The target is a peptidoglycan-binding LysM protein from Bacillota.

Target sequence: MGLDKHPPVIPPCPTGLFLEIAPGDTLYKIAKEQGVTVEAILALNPGLDPKNLQIGTFICLPLPKEPSRKT

Starting antibody Fv, numbered sequentially along each chain: VH: EVKLEESGGGLVQPGGSMKLSCAASGFTFKDAVMDWVRQSPEKGLEWVAEIYAKLLSYATNYAESVKGRFTISRDDSRSVVYLQMNNLKPEDTGIYYCTGNAYQYWGQGTTLTVSS VL: DIVLTQSPASLAVSLGQRATISCRASESVNWGTLPLLNWFQQKAGQPPKFLIYAGSELNSGVPARFSGSGSGTDFSLIIHPVEEDDTAVYFCQQTYKYPWTFGGGTKLEIK

Folding the sequences together gives this model.
């Protein structure tokens, strides 16, 4: 099993919840869909630039405060 | 309602092998990072191995003391994480906990005793 | 490996008072401004229970009388007011650098 490597660059993530940045993503849309705030996302991703999300990279997601009813 | 249930522990002689299983329910297992942590009176809590979700290509990490001897794996369709342990040593003795989603959930543990 | 040294090894605290448990790391566990330090409670015969992540963030369902503070190498778990149900061993854990490591534990008794 020689896997090719493309081991992902895994950022530290205290919640263990990750999302891969896709074309067209913004932190606003991600926060809304995940039932969290943009501020909470930024707190878990030091150095993340909300105006320049890098497609194909991973960010750490906060725990939702309550089970999502709508996102 | 989250439940992690380990199984497969027992008594084994040095040099032997054992496979632990951990059945999970009550959370989205396929998205969770899963770990094994062991506990003994001599060493306290000791991280053993970790496996990430499919999103992160099932990446794995191991404590140096178990590299080459232990293999962590998962079956997302059955919501089970495994720990295959080979060439067991007395110092591997302890309670093995399955823990999930960045340590948010813990099983009750299964005891491994490696002794002649 | 990052060594986590907890102090004291044990303490007895009167019901209703404050308990403070220290965890010192042999090197910084900060990822930028984010401390990668967790706290767990373990009662006799039970697995650890997740209390605090990121140095100070309470896990869901954890009473507000638990709090965490600190950054870099010096961290504290504070329990105020202490209740009888808090009799347990408390552990810190870092997830900054592999291998992940735990402190040796602090036993809390309610006197």
């Amino acid at each position: 099993m020689g896997l090719d490597k493309h081991p992902p660059v895994i950022p530290p993530c205290p919640t263990g919840l990750f999302l891969e940045i896709a074309p067209g993503d913004t932190l606003y849309k991600i926060a809304k869909e995940q039932g969290v705030t943009v501020e909470a996302i930024l707190a878990l991703n030091p150095g993340l630039d909300p105006k320049n999300l890098q497609i194909g990279t991973f960010i750490c997601l906060p725990l939702p405060k309550e089970p999502s009813r709508k996102t | 309602e989250v439940k992690l249930e380990e199984s497969g522990g027992g008594l084994v002689q040095p040099g032997g092998s054992m496979k632990l299983s951990c059945a999970a329910s009550g959370f989205t297992f396929k998205d969770a990072v899963m770990d094994w942590v062991r506990q003994s009176p001599e060493k306290g809590l000791e991280w053993v191995a970790e496996i990430y979700a499919k999103l992160l290509s099932y990446a794995t990490n191991y404590a140096e003391s178990v590299k080459g001897r232990f293999t962590i794996s998962r079956d997302d369709s059955r919501s089970v994480v495994y720990l295959q342990m080979n060439n067991l040593k007395p110092e591997d003795t302890g309670i093995y906990y399955c823990t999930g989603n960045a340590y948010q959930y813990w099983g009750q543990g299964t005891t491994l005793t490696v002794s002649s | 490996d990052i060594v986590l040294t907890q102090s004291p090894a044990s303490l007895a605290v009167s019901l209703g008072q404050r308990a403070t448990i220290s965890c010192r790391a042999s090197e910084s566990v900060n990822w930028g401004t984010l401390p990668l330090l967790n706290w767990f409670q373990q009662k006799a015969g039970q697995p650890p229970k997740f209390l605090i992540y990121a140095g100070s963030e309470l896990n869901s369902g954890v009473p507000a009388r638990f709090s965490g503070s600190g950054s870099g190498t010096d961290f504290s778990l504070i329990i105020h007011p202490v209740e009888e149900d808090d009799t347990a061993v408390y552990f810190c854990q870092q997830t900054y650098k592999y291998p992940w490591t735990f402190g040796g534990g602090t036993k809390l008794e309610i006197k």

The structures and binding effects described here are predictions from computation, not experimental measurements.

Design 1 makes the mutations heavy L55Y/light L36I/light Y53F. Heavy L55 rests against target F18 and F58, light L36 against target P12 and P14, and light Y53 against target P14, T15 and L63. The combination is predicted to impair binding severely, and the starting antibody remains the incumbent, the best design so far. The complex cannot be modelled reliably, so contacts offer no explanation.

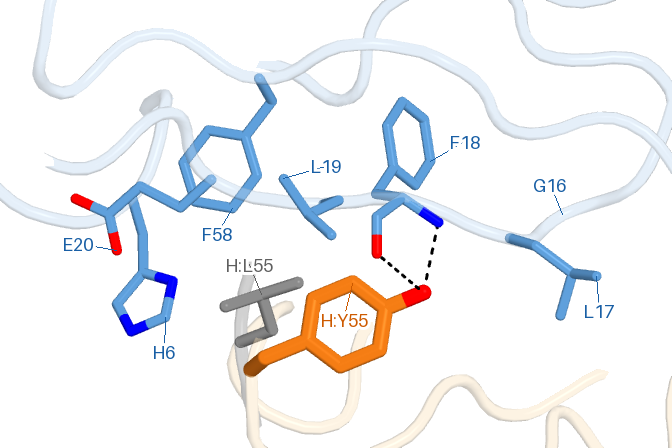
Heavy L55Y near target F18, E20 and F58, with the old side chain in gray, the new one in orange and target residues in blue. Each close-up shows one of several predicted models, with close polar atoms joined by dashes; only those that persist from model to model count as bonds in the text.

Design 2, heavy L55Y/L56W, enlarges neighboring CDR-H2 leucines. Both contact target F18 and F58, and heavy L56 also meets target I10. Predicted binding is essentially unchanged, and the incumbent stays. The tryptophan extends to target P8 and P11, but heavy Y55 and Y52 both lose target F18, so gains and losses may cancel. Because heavy L55Y is tolerated here, the light-chain mutations become the likelier culprits in design 1.

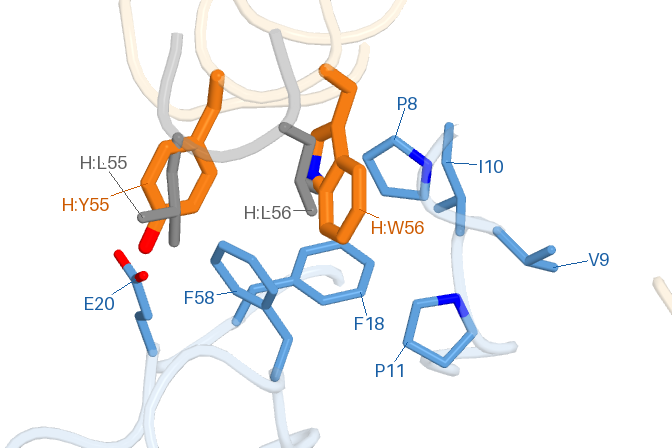
Heavy L55Y/L56W beside target P8, I10, P11, F18 and F58.

Design 3 is heavy Y52F/heavy S57R/light T95I. Heavy Y52 lies against target I10 and F18, heavy S57 grazes target P8, and light T95 has no lasting contact. These mutations are predicted to improve binding, and all three enter the new incumbent. Heavy F52 keeps the same partners, heavy R57 packs against target P8, light I95 reaches target P14, and light W31 adds target N45. Better coverage of nonpolar surface is a plausible reason, since even arginine has a hydrocarbon stem that can lie along a proline ring.

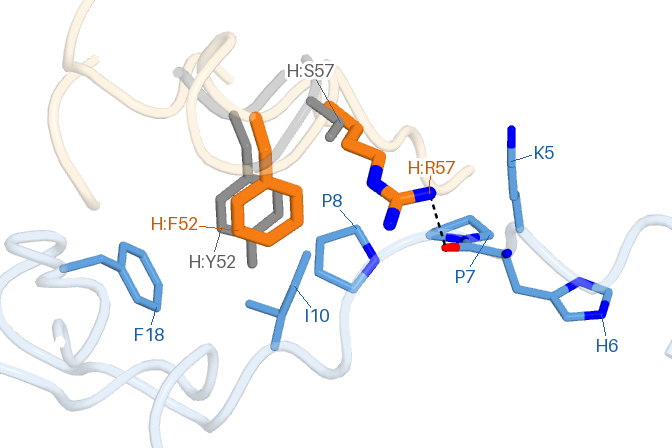
Heavy Y52F/S57R with target P8, I10 and F18.

In design 4, heavy F52N/light Y53V/light S60G, the rings that cover target I10 and F18 (heavy F52) and target P14, T15 and L63 (light Y53) are replaced, as is a serine that brushes target E66. The result is predicted to impair binding and is discarded. Heavy N52 only skims target I10, and light V53 keeps only target P14. Although light A54 gains target P14, heavy Q104 loses its hydrogen bond to the target T15 backbone. Putting a small polar amide against a hydrophobic patch probably contributes to the loss.

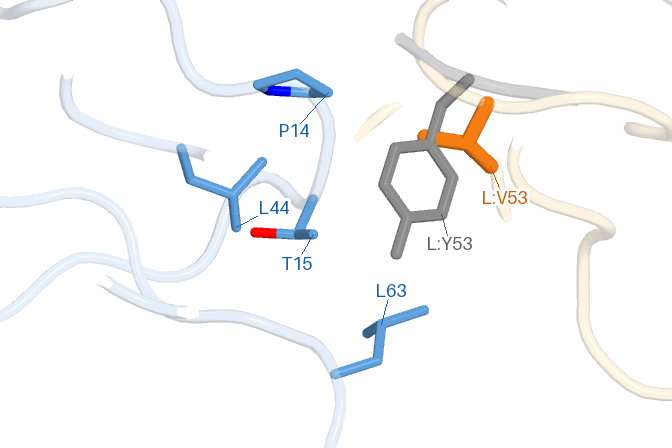
Light Y53V near target P14, T15, L44 and L63.

Design 5 introduces heavy N101G/light N59K/light W100Y. Heavy N101 lightly touches target T15, G16 and L17, light N59 grazes target L63, and light W100 makes no steady contact. The set is predicted to improve binding and is carried forward whole. Heavy G101 only brushes target T15 and neither new light-chain residue holds the target, but heavy Q104 now packs against target L63. The benefit may be indirect, with glycine letting CDR-H3 settle more comfortably.

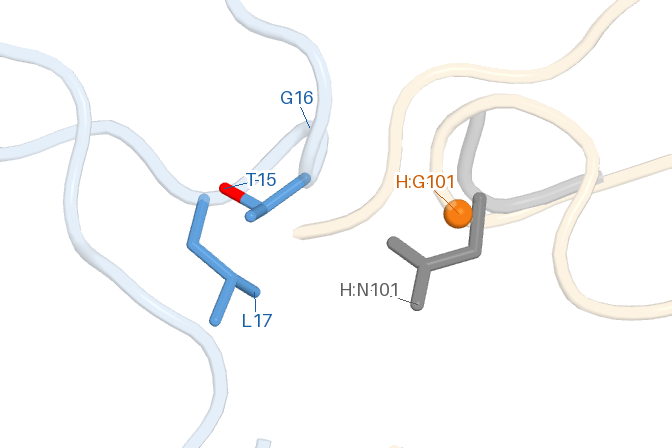
Heavy N101G alongside target T15, G16 and L17.

Design 6 carries heavy D31N/L56I. The aspartate just reaches target G16, while the leucine sits against target I10, F18 and F58. Conservative as they are, the mutations are predicted to impair binding, so the incumbent stands. Both new residues keep their predecessors' partners, but heavy R57 comes away from target P8. Isoleucine branches closer to the backbone than leucine and may shift the loop, though the lost charge at heavy 31 could also matter.

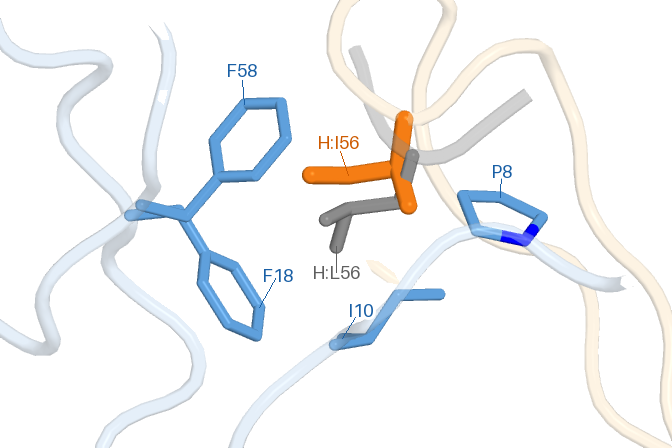
Heavy L56I among target P8, I10, F18 and F58.

Design 7 combines heavy A59N/heavy G101I/light L34F. Heavy A59 and G101 graze target I10 and T15, respectively, and light L34 nestles against target P14, L44 and P46. This design is predicted to impair binding greatly and is dropped. Heavy N59 packs against target I10, while heavy I101 makes only glancing contacts. Light F34 trades target P46 for A43, and light W31 loses target P11 and N45. The larger ring may displace CDR-L1, and isoleucine may restrict CDR-H3.

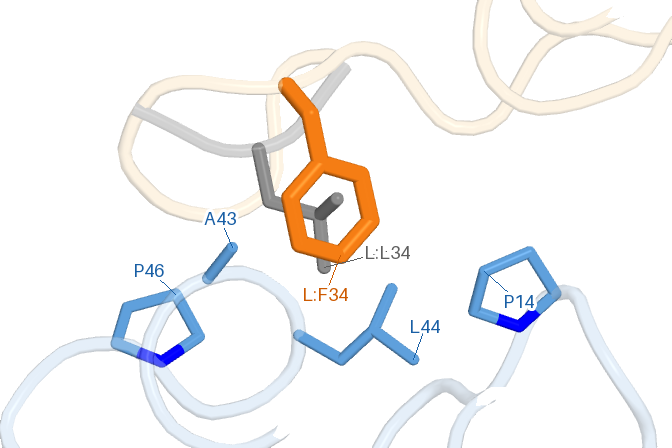
Light L34F with target P14, A43, L44 and P46.

Design 8 is heavy Y58I/light L34F/light L36I. Heavy Y58 has no stable contact, whereas the leucines flank target P14, with light L34 also on target L44 and P46 and light L36 on target P12. Again the mutations are predicted to impair binding severely, leaving the incumbent in place. No dependable binding geometry emerges. Each light-chain mutation has already appeared in a poor design, which suggests that the shape of these leucines matters.

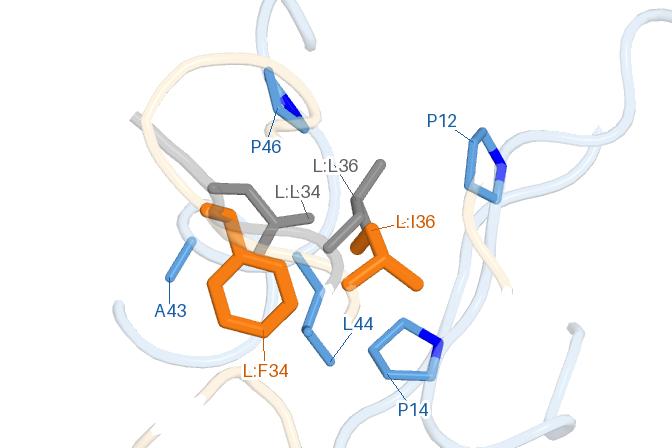
Light L34F/L36I near target P12, P14, L44 and P46.

Design 9, heavy L55M/light L36G/light A54G, changes the leucine on target F18 and F58, the leucine on target P12 and P14, and an alanine without steady contact. It is predicted to impair binding and is not kept. Heavy M55 retains its partners and light G54 brushes target P14, but light G36 loses hold of the target. Light W31 shifts onto target P14, abandoning target P11, N45 and P46. Removing the leucine probably leaves a gap that rearranges CDR-L1.

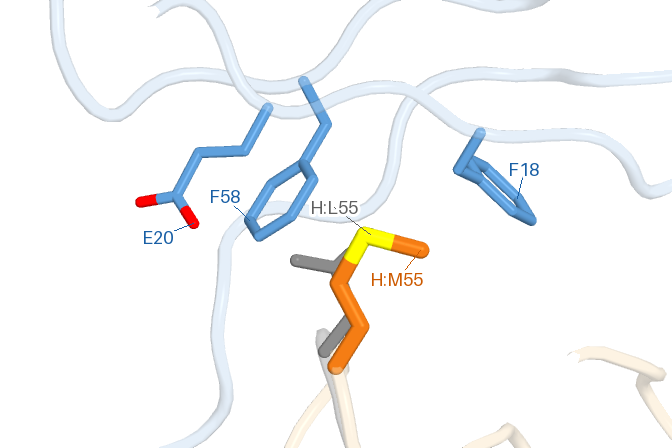
Heavy L55M beside target F18, E20 and F58.

Design 10 makes heavy L55M/heavy Y103F/light K59N. Of the old residues, only heavy L55 consistently touches the target, at F18 and F58. Predicted binding stays about level, and the incumbent is retained. Methionine again keeps those contacts, and the other new residues make none, although heavy A102 loses target T15 and heavy Q104 loses target L63. A flexible hydrophobic side chain seems acceptable at heavy 55, pointing to the glycines as the problem in design 9.

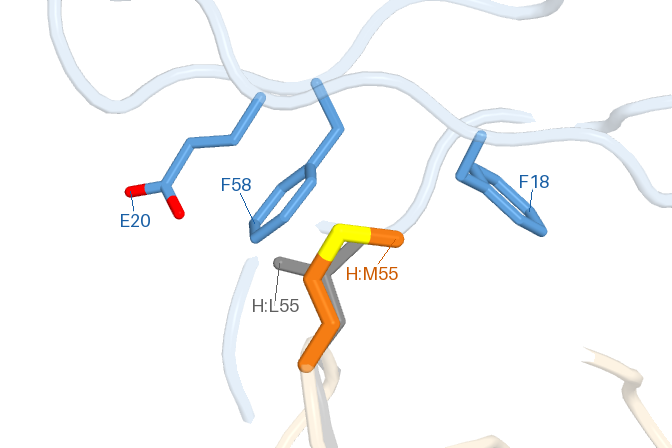
Heavy L55M with target F18, E20 and F58.

Design 11 tests heavy L56Y/heavy Y58W/light I95W. Heavy L56 contacts target I10, F18 and F58, light I95 contacts target P14, and heavy Y58 has no regular partner. The three together are predicted to impair binding drastically and are rejected. The placement of the antibody is too uncertain to assign contacts. Crowding is possible, but bulk at heavy 56 alone is a weak explanation, since design 2 accommodates tryptophan there.

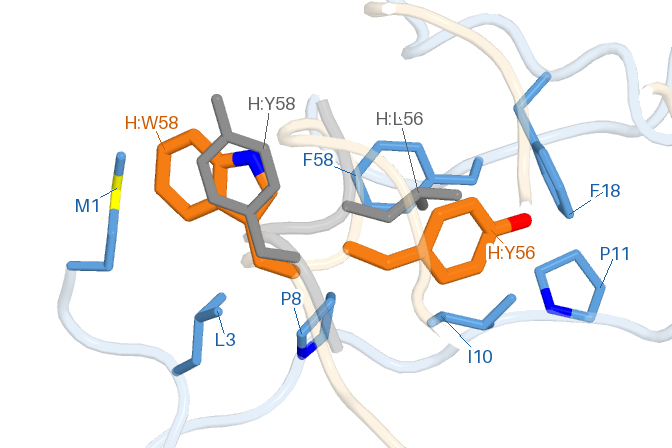
Heavy L56Y/Y58W overlaid on the incumbent's pose, near target P8, I10, F18 and F58.

Design 12 is heavy D31F/F52G/Y58S. Heavy D31 grazes target G16, heavy F52 covers target I10 and F18, and heavy Y58 stays clear of the target. The changes are predicted to impair binding sharply, and none is adopted. Heavy F31 still only grazes target G16, while heavy G52 and S58 make no lasting contact. As in design 4, uncovering the hydrophobic patch beneath heavy F52 is the likeliest cost.

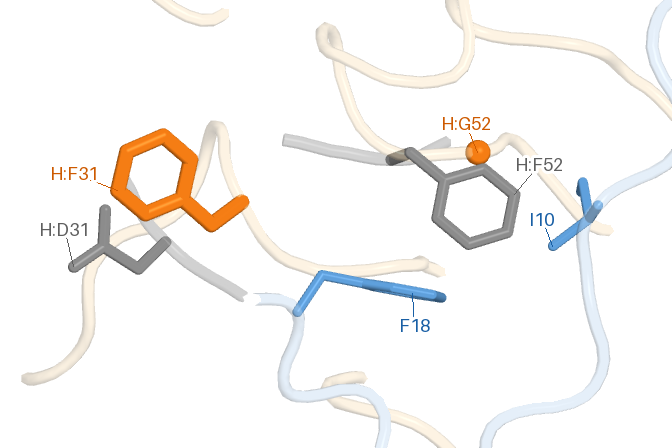
Heavy F52G/D31F, shown with target I10 and F18.

Design 13 brings together heavy F52Q/heavy G101N/light G32D. The phenylalanine packs against target I10 and F18, and the heavy and light glycines skim target T15 and P46, respectively. This combination is predicted to impair binding markedly, so the incumbent holds. Light D32 gains packing on target P46, but heavy Q52 only brushes target F18. Heavy N101 resumes its faint contacts, while heavy A102, heavy Q104 and light L34 lose their packing on target T15, L63 and P14, respectively. Glutamine appears a poor substitute for the ring, and restoring asparagine may undo the CDR-H3 adjustment of design 5.

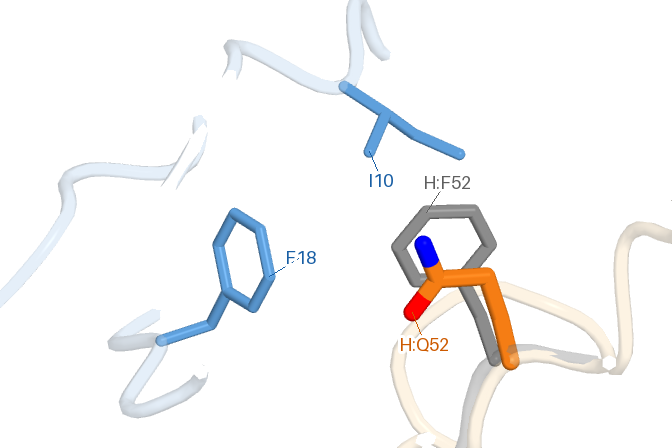
Heavy F52Q next to target I10 and F18.

Design 14 is heavy Q104R/light Y53S. Heavy Q104 hydrogen-bonds to the target T15 backbone and packs against target L63, while light Y53, a framework residue, touches target P14, T15 and L63. The pair is predicted to improve binding, and this design becomes the incumbent. Heavy R104 preserves the glutamine's interactions, but light S53 has no steady contact and light I95 loosens from target P14. The contacts do not explain the gain. Arginine may be the better hydrogen-bond donor, or serine may relieve crowding, but neither is tested alone.

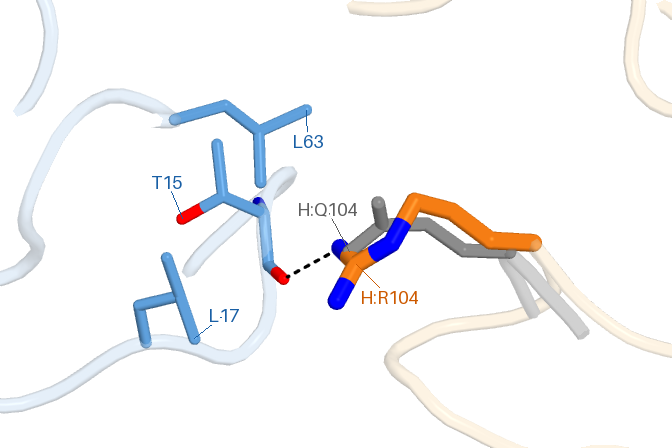
Heavy Q104R near target T15, L17 and L63.

Design 15 carries light L36Y/I95D. The leucine packs against target P12 and P14, and the isoleucine now only skims target P12, C13 and P14. The mutations are predicted to impair binding strongly and are set aside. Light Y36 keeps the leucine's contacts and even adds a hydrogen bond to the target P12 backbone, while light D95 grazes target P12 and P14. Placing a charge beside nonpolar prolines may cost more than that bond returns, or the tyrosine may fit poorly.

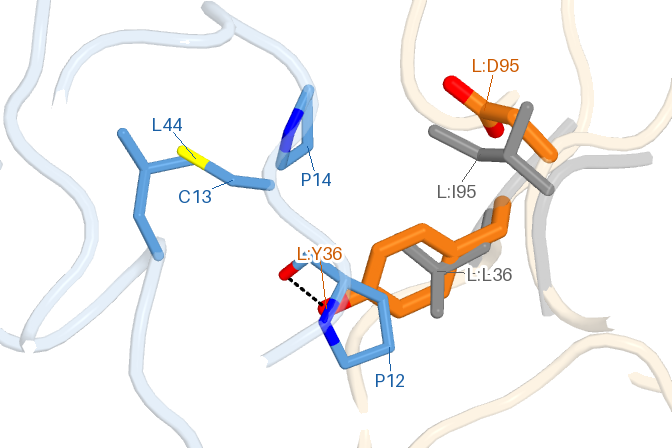
Light L36Y/I95D with target P12, C13, P14 and L44.

In design 16, heavy L56F/light I95V, a ring replaces the leucine on target I10, F18 and F58, and the isoleucine that brushes target P12, C13 and P14 is shortened. Predicted binding is much impaired, and the incumbent is unchanged. Heavy F56 keeps the same partners, but heavy F52 and L55 both lose target F18, heavy A102 loses target T15, and light V95 loses contact. As in design 2, a ring at heavy 56 may pull its neighbors off target F18, this time without compensating reach.

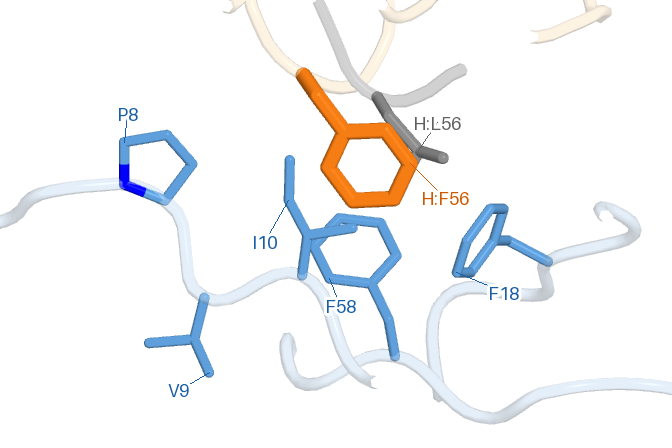
Heavy L56F among target P8, I10, F18 and F58.

Design 17 is heavy L55I/heavy G101S/light L36T. Heavy L55 packs against target F18 and F58, heavy G101 grazes target T15, and light L36 spans target P12 and P14. The set is predicted to impair binding substantially and is not kept. Heavy I55 makes only glancing contacts, heavy S101 adds nothing, and light T36 retains only target P12. Both replacements for leucine branch near the backbone and probably lack the reach to pack as well.

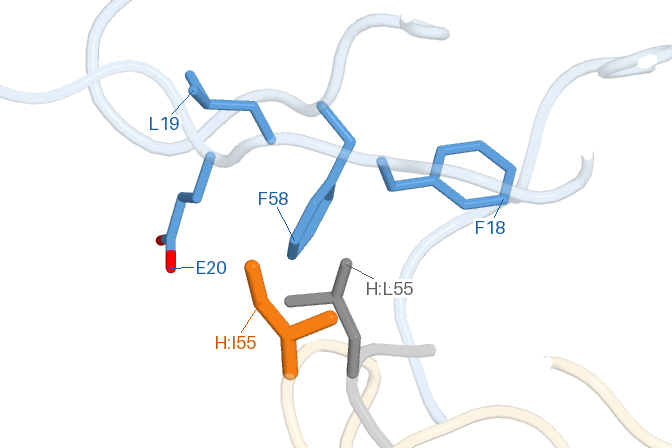
Heavy L55I beside target F18, L19, E20 and F58.

Design 14 is the best overall. It carries heavy Y52F/S57R/N101G/Q104R and light Y53S/N59K/T95I/W100Y, is predicted to bind far better than the starting antibody, and has a confidently modelled interface.

Final sequence: VH: EVKLEESGGGLVQPGGSMKLSCAASGFTFKDAVMDWVRQSPEKGLEWVAEIFAKLLRYATNYAESVKGRFTISRDDSRSVVYLQMNNLKPEDTGIYYCTGGAYRYWGQGTTLTVSS VL: DIVLTQSPASLAVSLGQRATISCRASESVNWGTLPLLNWFQQKAGQPPKFLISAGSELKSGVPARFSGSGSGTDFSLIIHPVEEDDTAVYFCQQIYKYPYTFGGGTKLEIK

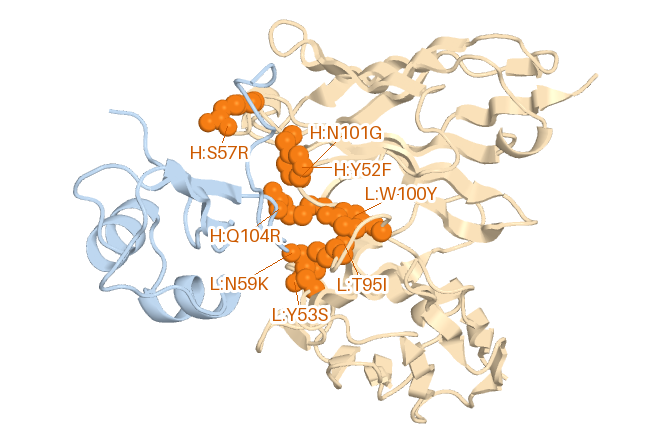
The final complex, with the target in pale blue, the antibody in pale orange and side chains that differ from the start as orange spheres.

The predictions favor a binder that covers two largely nonpolar patches on this target, though mutations are always tested in groups and individual preferences remain inferences. The patch formed by target I10, F18 and F58 suits an aromatic ring at heavy 52, preferably phenylalanine, and leucines at heavy 55 and 56. Heavy 55 can tolerate methionine, or tyrosine alongside heavy W56. Heavy R57 and A59 extend this coverage to target P8.

The proline-rich patch of target P11, P12, P14 and P46, with nearby L44 and N45, suits light W31, L34 and L36. Beside it, the predictions favor heavy A102 against target T15, and an arginine at heavy 104 that hydrogen-bonds to the T15 backbone and packs against target L63. Glycine at heavy 101 and isoleucine at light 95 accompany the best results despite little direct contact, while light 53 does not need a ring.

The predictions argue against small or polar residues at heavy 52, isoleucine in place of the interface leucines, phenylalanine at light 34 and each replacement tried at light 36. Designs that replace heavy Y58 also fare poorly, although it has no steady contact. An extra contact or hydrogen bond is no guarantee of better predicted binding, especially when neighboring residues lose their own packing.